Biochemist: The target is a MoaD/ThiS family protein from the TACK group: MKTITMVIRQTEISRLFPQGLQFLLDDNASMLDVIKAVDEEIKKKCTKFPAKEYESLLQMVYHPYENRFYKQVAIQAYVKSKLLINIRENLKMPLPDGTTIILIPQGGCITDWEEPVR

The starting design is a 93-residue minibinder: NDEDLFEVVDLKDLKNLLMKIFKEAGISEKKAKKFLKKVKKYKNLTAQDLLIIVHNRLQGTKLGAKDLMKIMGKMSSKEKKFIKNLIKMFKAQ

Computed backbone of the complex, before any changes:
Amino acid sequence: MKTITMVIRQTEISRLFPQGLQFLLDDNASMLDVIKAVDEEIKKKCTKFPAKEYESLLQMVYHPYENRFYKQVAIQAYVKSKLLINIRENLKMPLPDGTTIILIPQGGCITDWEEPVR
Amino acid sequence: NDEDLFEVVDLKDLKNLLMKIFKEAGISEKKAKKFLKKVKKYKNLTAQDLLIIVHNRLQGTKLGAKDLMKIMGKMSSKEKKFIKNLIKMFKAQ
């Protein structure tokens, strides 16, 4: 078991979880597993997803056919002040114990926004 | 040292630096101002949040750590901390 913290900087989700979410997860838990765990907590609070144009946090950020985050997704992860590298390349790999993730689903980029897959 | 990253940032303290960074990245003044207007909509934005957002905005440009080092010079303490951390993020990606 390991402890993972995620802070989500998105208008509707940050109102639900202004301090983020902390999870006790299996040692094999990945970035995608944490995002799915957040979606389960949202479902406990809401009958439907709070951001109208989306079905879930996972749908908002993750391209399921290309196995990557959308280009507009801004993200950082760290353990005790040390930045984790290659987190966008390793979405299904286990995260270290004590990881804190700052996820900004609509952080913007110079390229066009990618429309999330339904 | 990392506690400064969790402090809410006053965007006015960093605006001039950010405009210089965006200019070096080839982002027009109009687009840069538009982007910063959207950033102002985030409530209680920390320095860490701003670093993440700016680093993401610079993806797809030719700007790198070396270009950011050229911008360093006559800067406030807050500006130096911000750009140092931004360089660190480029090196870690």
């Amino acid at each position: 078991m390991k402890t993972i913290t995620m802070v989500i900087r998105q208008t509707e989700i940050s109102r639900l979880f202004p301090q983020g979410l902390q999870f006790l997860l299996d040692d094999n838990a990945s970035m995608l597993d944490v995002i799915k765990a957040v979606d389960e907590e949202i479902k406990k609070k809401c009958t439907k997803f709070p951001a109208k144009e989306y079905e879930s946090l996972l749908q908002m950020v993750y391209h399921p056919y290309e196995n990557r985050f959308y280009k507009q997704v801004a993200i950082q992860a760290y353990v005790k002040s040390k930045l984790l590298i290659n987190i966008r390349e390793n979405l299904k790999m286990p995260l270290p114990d004590g990881t804190t993730i700052i996820l900004i689903p609509q952080g913007g980029c110079i390229t066009d926004w990618e429309e999330p897959v339904r | 040292n990392d506690e400064d990253l969790f402090e809410v940032v006053d965007l006015k303290d960093l605006k001039n630096l950010l405009m210089k960074i965006f200019k070096e990245a080839g982002i027009s003044e109009k687009k840069a101002k538009k982007f910063l207007k959207k950033v102002k909509k985030y409530k209680n934005l920390t320095a860490q949040d701003l670093l993440i957002i700016v680093h993401n905005r610079l993806q797809g440009t030719k700007l790198g750590a070396k270009d950011l080092m050229k911008i360093m010079g006559k800067m406030s303490s807050k500006e130096k901390k911000f750009i140092k951390n931004l360089i660190k993020m480029f090196k870690a990606q």

How does it sit?

Structural biologist: Mainly through helix 4. Binder I52 lies against target A74, I75, Q76, I102 and I104, while binder D49 forms a salt bridge with target R9. All structures and binding changes here are computed predictions, not measurements. Each candidate is compared with its parent, the best design so far.

Biochemist: What about the binder replacements Y42N and I53L?

Structural biologist: Both original residues touch target I104, and Y42 hydrogen-bonds to the target's Q106 backbone. Predicted affinity is about the same, so the parent stays. N42 has no steady contact, while L53 meets target I104 and G107. The tyrosine's contacts seem dispensable.

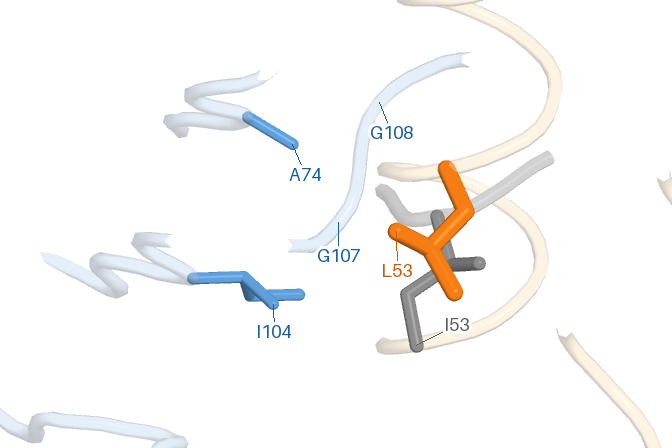
I53L near target A74, I104 and G107, with the old side chain gray, the new orange and target residues blue. In every panel, a dashed line is a polar contact in that particular model; the text follows the consensus of the predictions, so the two can differ.

Biochemist: D2A with F35V?

Structural biologist: D2 hydrogen-bonds to target S81, and F35 grazes target G107. The candidate ranks worse and is dropped. It cannot be placed reliably, and either shortened side chain could be responsible.

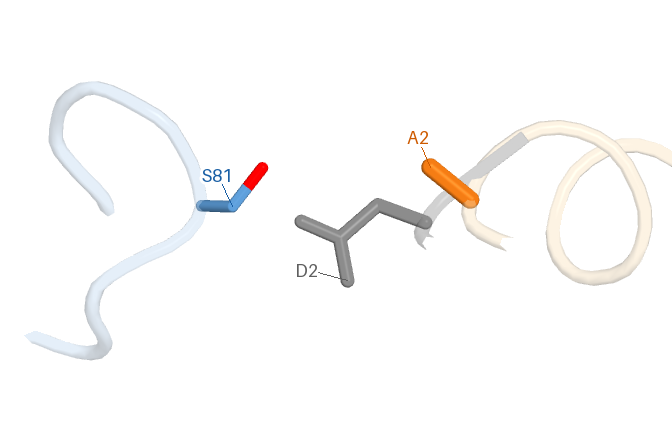
D2A beside target S81.

Biochemist: I52K with R57D?

Structural biologist: I52 covers the target patch around I102, and R57 rests on target C109 and I110. Predicted affinity is lower, so neither is kept. The pose is uncertain, but burying lysine's charge on a largely nonpolar patch is plausibly costly.

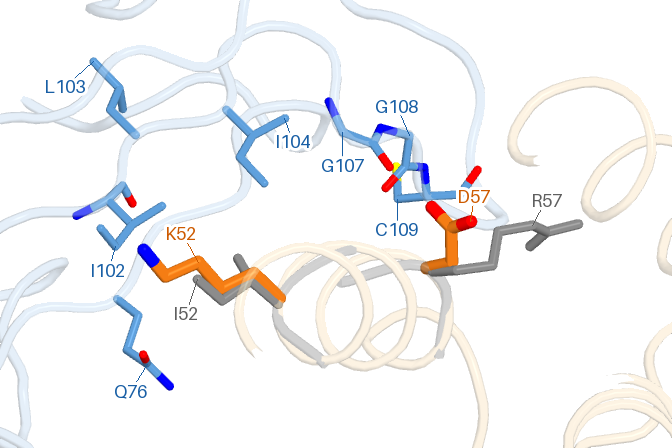
I52K and R57D overlaid on the parent's pose, near target Q76, I102, I104 and C109.

Biochemist: How do D2F and N56H fare?

Structural biologist: D2 contacts target S81, while N56 touches target A74 and hydrogen-bonds to the G108 backbone. This candidate ranks better and becomes the parent. F2 lies against target S81 and L83. H56 keeps asparagine's contacts, adding target V73 and a hydrogen bond to the K71 backbone. Both rings offer more packing surface, so either may help.

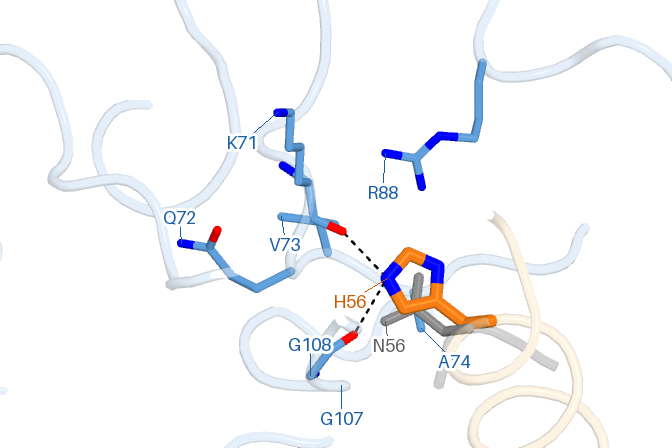
N56H among target K71, V73, A74 and G108.

Biochemist: F6K with E29K?

Structural biologist: F6 only brushes target Y78, and E29 has no steady partner. The pair is expected to enhance affinity greatly and is carried forward. K6 still just brushes Y78 and K29 gains no partner, but binder F2 now packs against target Y78. That packing or the added positive charge might contribute, though the contacts hardly explain so large a gain.

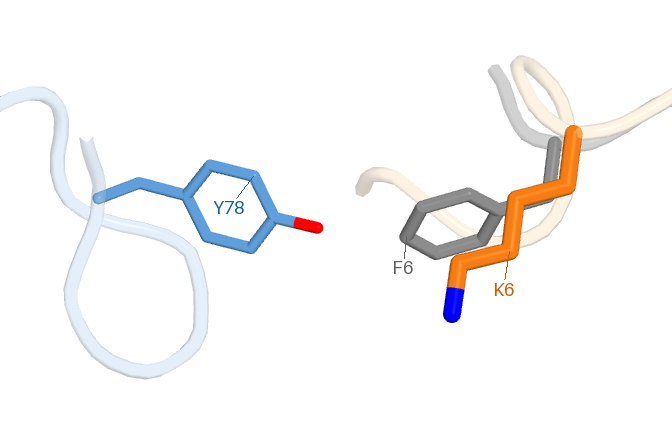
F6K beside target Y78.

Biochemist: D49S with I53K?

Structural biologist: D49 pairs with target R9, and I53 touches target I104. The candidate ranks far worse and is discarded. No reliable pose emerges. Serine cannot form the salt bridge, and lysine brings charge to a hydrophobic contact, so both are suspects.

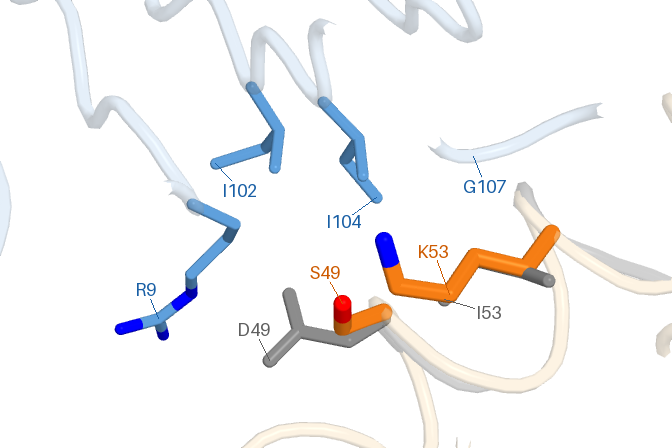
D49S and I53K overlaid on the parent's pose, near target R9 and I104.

Biochemist: K38G alone?

Structural biologist: K38 skims target I110. The ranking hardly moves, and the parent stays. G38 skims target C109 instead, suggesting that the lysine adds little.

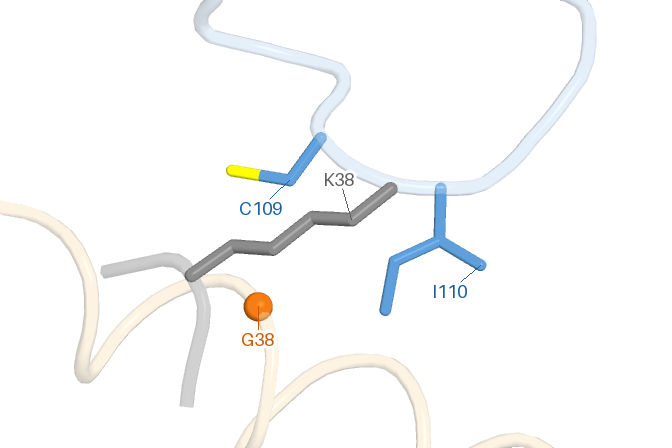
K38G near target C109 and I110.

Biochemist: What does Q48F do?

Structural biologist: Q48 hydrogen-bonds to target Q76. Predicted affinity is far higher with phenylalanine, making this the parent. F48 packs against target Y78 and I102, and covering those hydrophobic side chains probably outweighs the lost bond. Binder Y42 also shifts from target I104 to Q10, which gains hydrogen bonds with binder D49 and the K43 backbone.

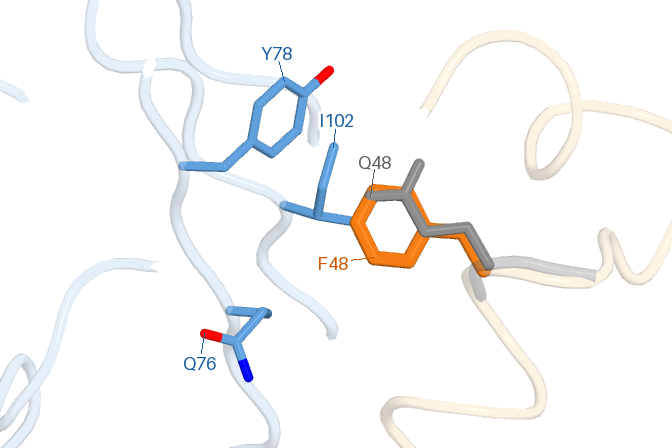
Q48F among target Q76, Y78 and I102.

Biochemist: And L14Y?

Structural biologist: L14, in helix 2, has no lasting target contact. The candidate ranks level with the parent, which stays. Tyrosine finds no partner either, consistent with a position outside the interface.

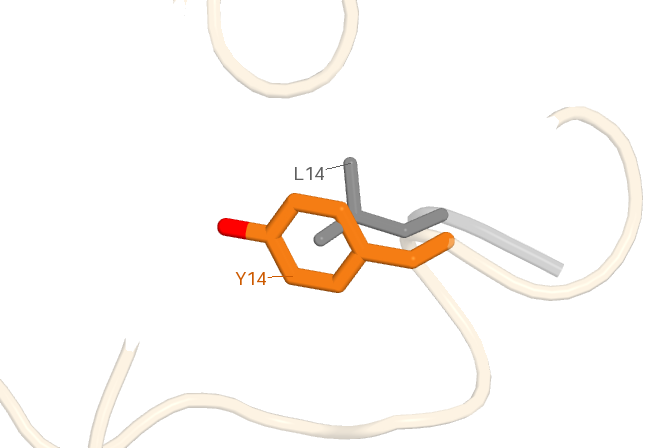
L14Y, with no target residue close enough to draw.

Biochemist: A47L?

Structural biologist: A47 sits in helix 4 without steadily touching the target. The replacement is expected to reduce affinity sharply and is dropped. L47 makes no steady contact either. Binder F2, Y42 and F48 gain target K82, I104 and Q76 respectively, but the contacts with target Q10 disappear. The extra bulk may shift how the binder sits.

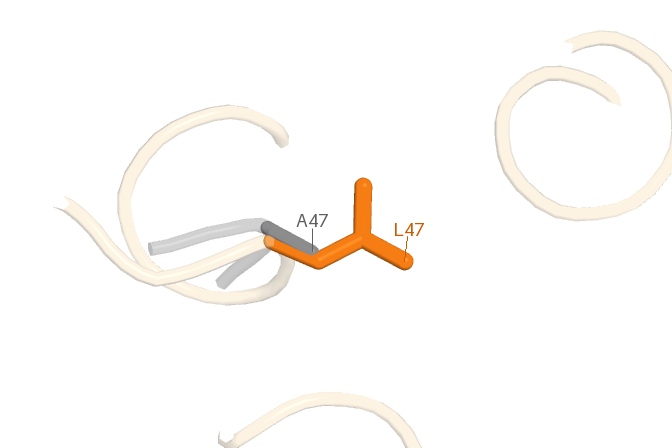
A47L, with no target residue within drawing range.

Biochemist: D49S with K88H?

Structural biologist: D49 now engages target R9 and Q10, while K88 grazes target L83. Predicted affinity is far lower, so the parent stays. There is no dependable pose. Both candidates containing D49S fare badly, which points to the carboxylate, although neither isolates it.

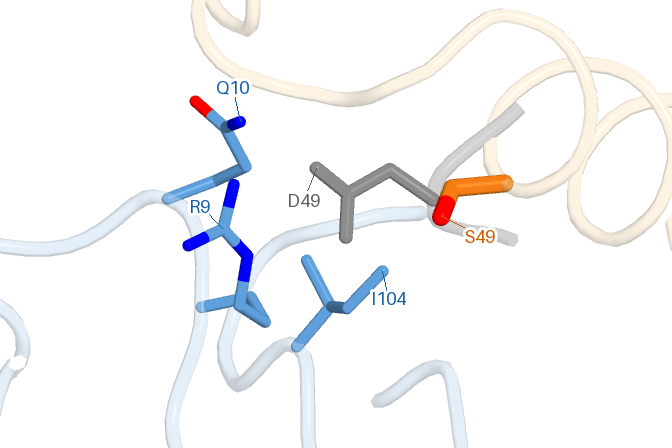
D49S overlaid on the parent's pose, near target R9, Q10 and I104.

Biochemist: What about L18I?

Structural biologist: L18, in helix 2, has no regular target partner. Predicted affinity is essentially unchanged, and leucine stays. I18 also lacks a partner, so this conservative swap probably leaves the interface alone.

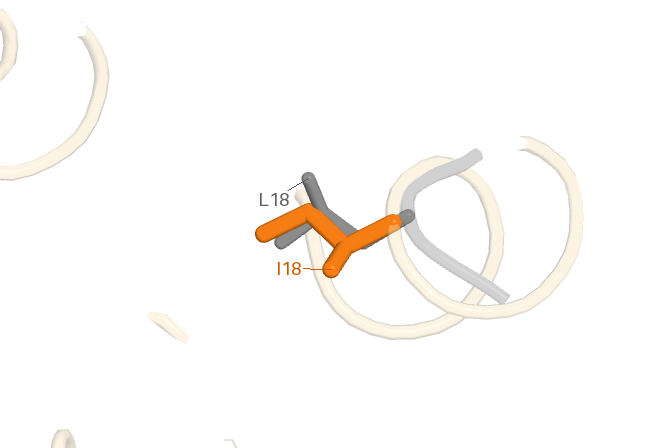
L18I, with no target residue near enough to show.

Biochemist: H56L with A92D?

Structural biologist: H56 hydrogen-bonds to the target backbone at K71 and V73 and rests against A74 and G108. Binder A92 touches target L83. The pair ranks far worse and is dropped. Its pose is unresolved, but leucine's side chain cannot make those bonds, and aspartate puts charge beside a hydrophobic residue. Either could hurt.

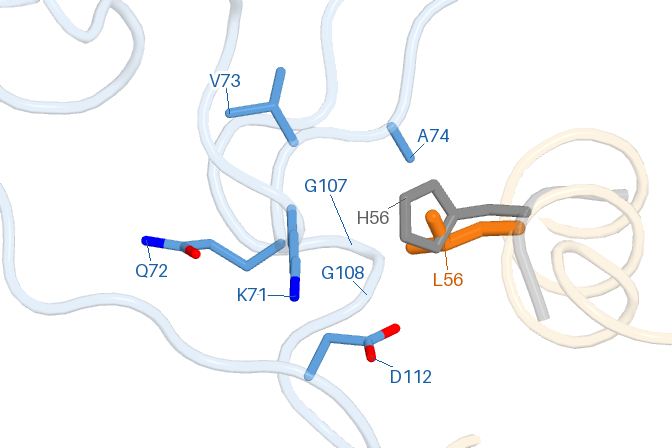
H56L overlaid on the parent's pose, near target K71, V73, A74 and G108.

Biochemist: Y42M with M69E?

Structural biologist: Y42 leans on target Q10, while M69, in helix 5, has no steady contact. The ranking is similar, so neither is adopted. M42 still touches Q10 and E69 stays unengaged, suggesting that this loop contact needs no aromatic ring.

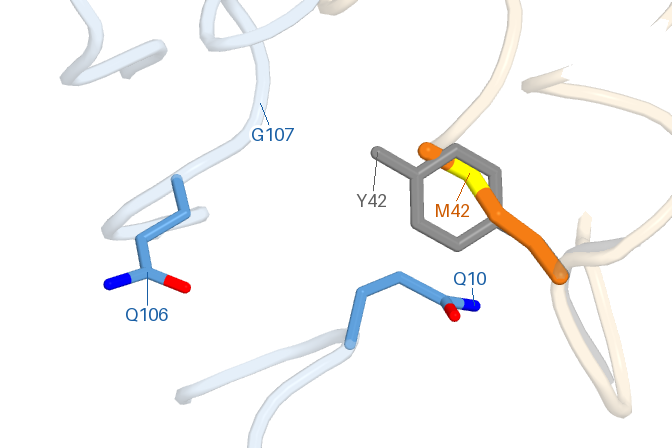
Y42M near target Q10, Q106 and G107.

Biochemist: And Y42M with M72Y?

Structural biologist: Y42 again starts against target Q10, and binder loop residue M72 has no stable partner. Predicted affinity barely changes, and the parent stays. M42 keeps the contact while Y72 adds none, so methionine again seems an adequate substitute at 42.

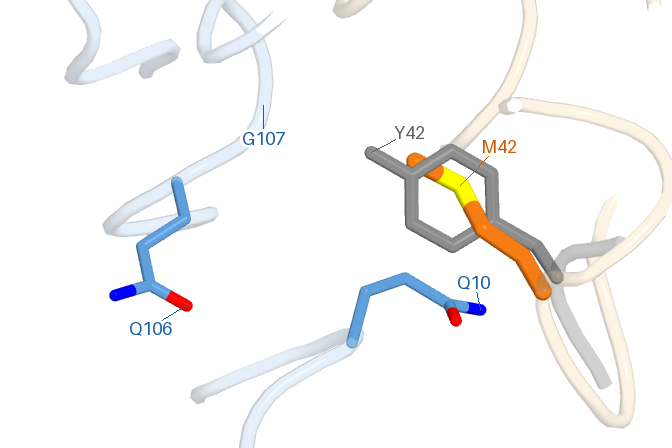
Y42M beside target Q10, Q106 and G107.

Biochemist: K38L with A92V?

Structural biologist: In this parent, K38 packs against target I110, and A92 against target L83. The pair is expected to reduce affinity greatly and is discarded. Both contacts survive, but target L83 trades binder F2 for F48, and target Q10 loses binder Y42 and K43. The branched side chains may displace the binder, though their effects cannot be separated.

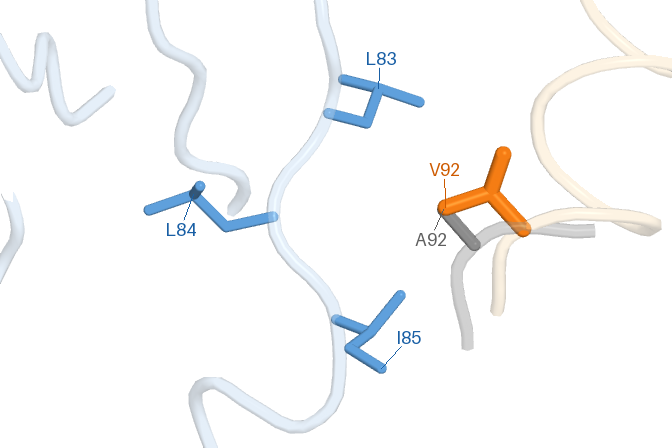
A92V near target L83, L84 and I85.

Biochemist: F48Q with H56N?

Structural biologist: F48 covers target Y78 and I102, and H56 bonds to the target's K71 and V73 backbone. This double reversion ranks far worse and is dropped. Q48 regains target Q76 and N56 keeps target K71 and A74, but binder residues 42 to 44 lose their hold on target R9 and Q10. Given the earlier result for Q48F alone, losing that ring probably explains much of the fall.

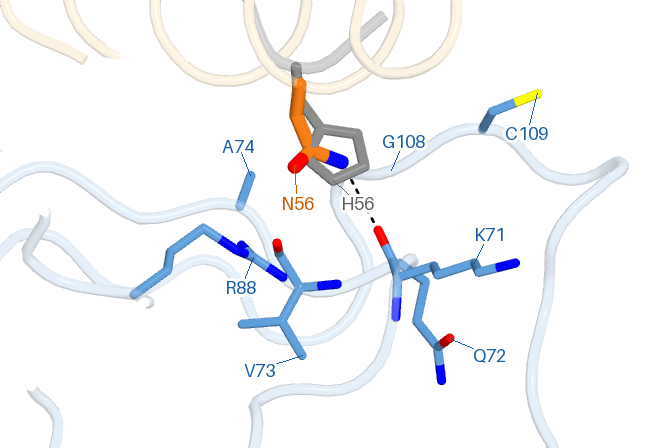
H56N among target K71, V73, A74 and G108.

Biochemist: Which design is best overall?

Structural biologist: The one carrying D2F, F6K, E29K, Q48F and N56H. It ranks far better than the start and has a confidently predicted interface.

Its sequence is: NFEDLKEVVDLKDLKNLLMKIFKEAGISKKKAKKFLKKVKKYKNLTAFDLLIIVHHRLQGTKLGAKDLMKIMGKMSSKEKKFIKNLIKMFKAQ

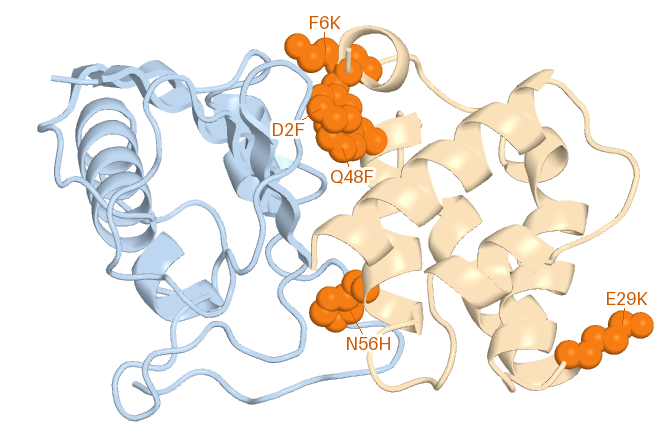
The final complex, with the target pale blue, the binder pale orange and side chains that differ from the start as orange spheres.

Biochemist: So what does this target want from a binder?

Structural biologist: The predictions favor a hydrophobic helix 4 face with polar anchors. Phenylalanine at binder 48, against target Y78 and I102, has the clearest support. Evidence from paired replacements favors aliphatic residues at 52 and 53 over target I104, aspartate at 49 for target R9 and Q10, and histidine at 56 for the target backbone. At the edge, binder F2 and a small A92 appear to suit target L83. Binder K6 and K29 help as a pair, for unclear reasons, while positions 14, 18, 42, 69 and 72 tolerate the replacements tried.

The predictions argue against charge on the hydrophobic patches, removing the polar anchors, and extra bulk at binder 47 or possibly 92, which may disturb the contacts with target Q10.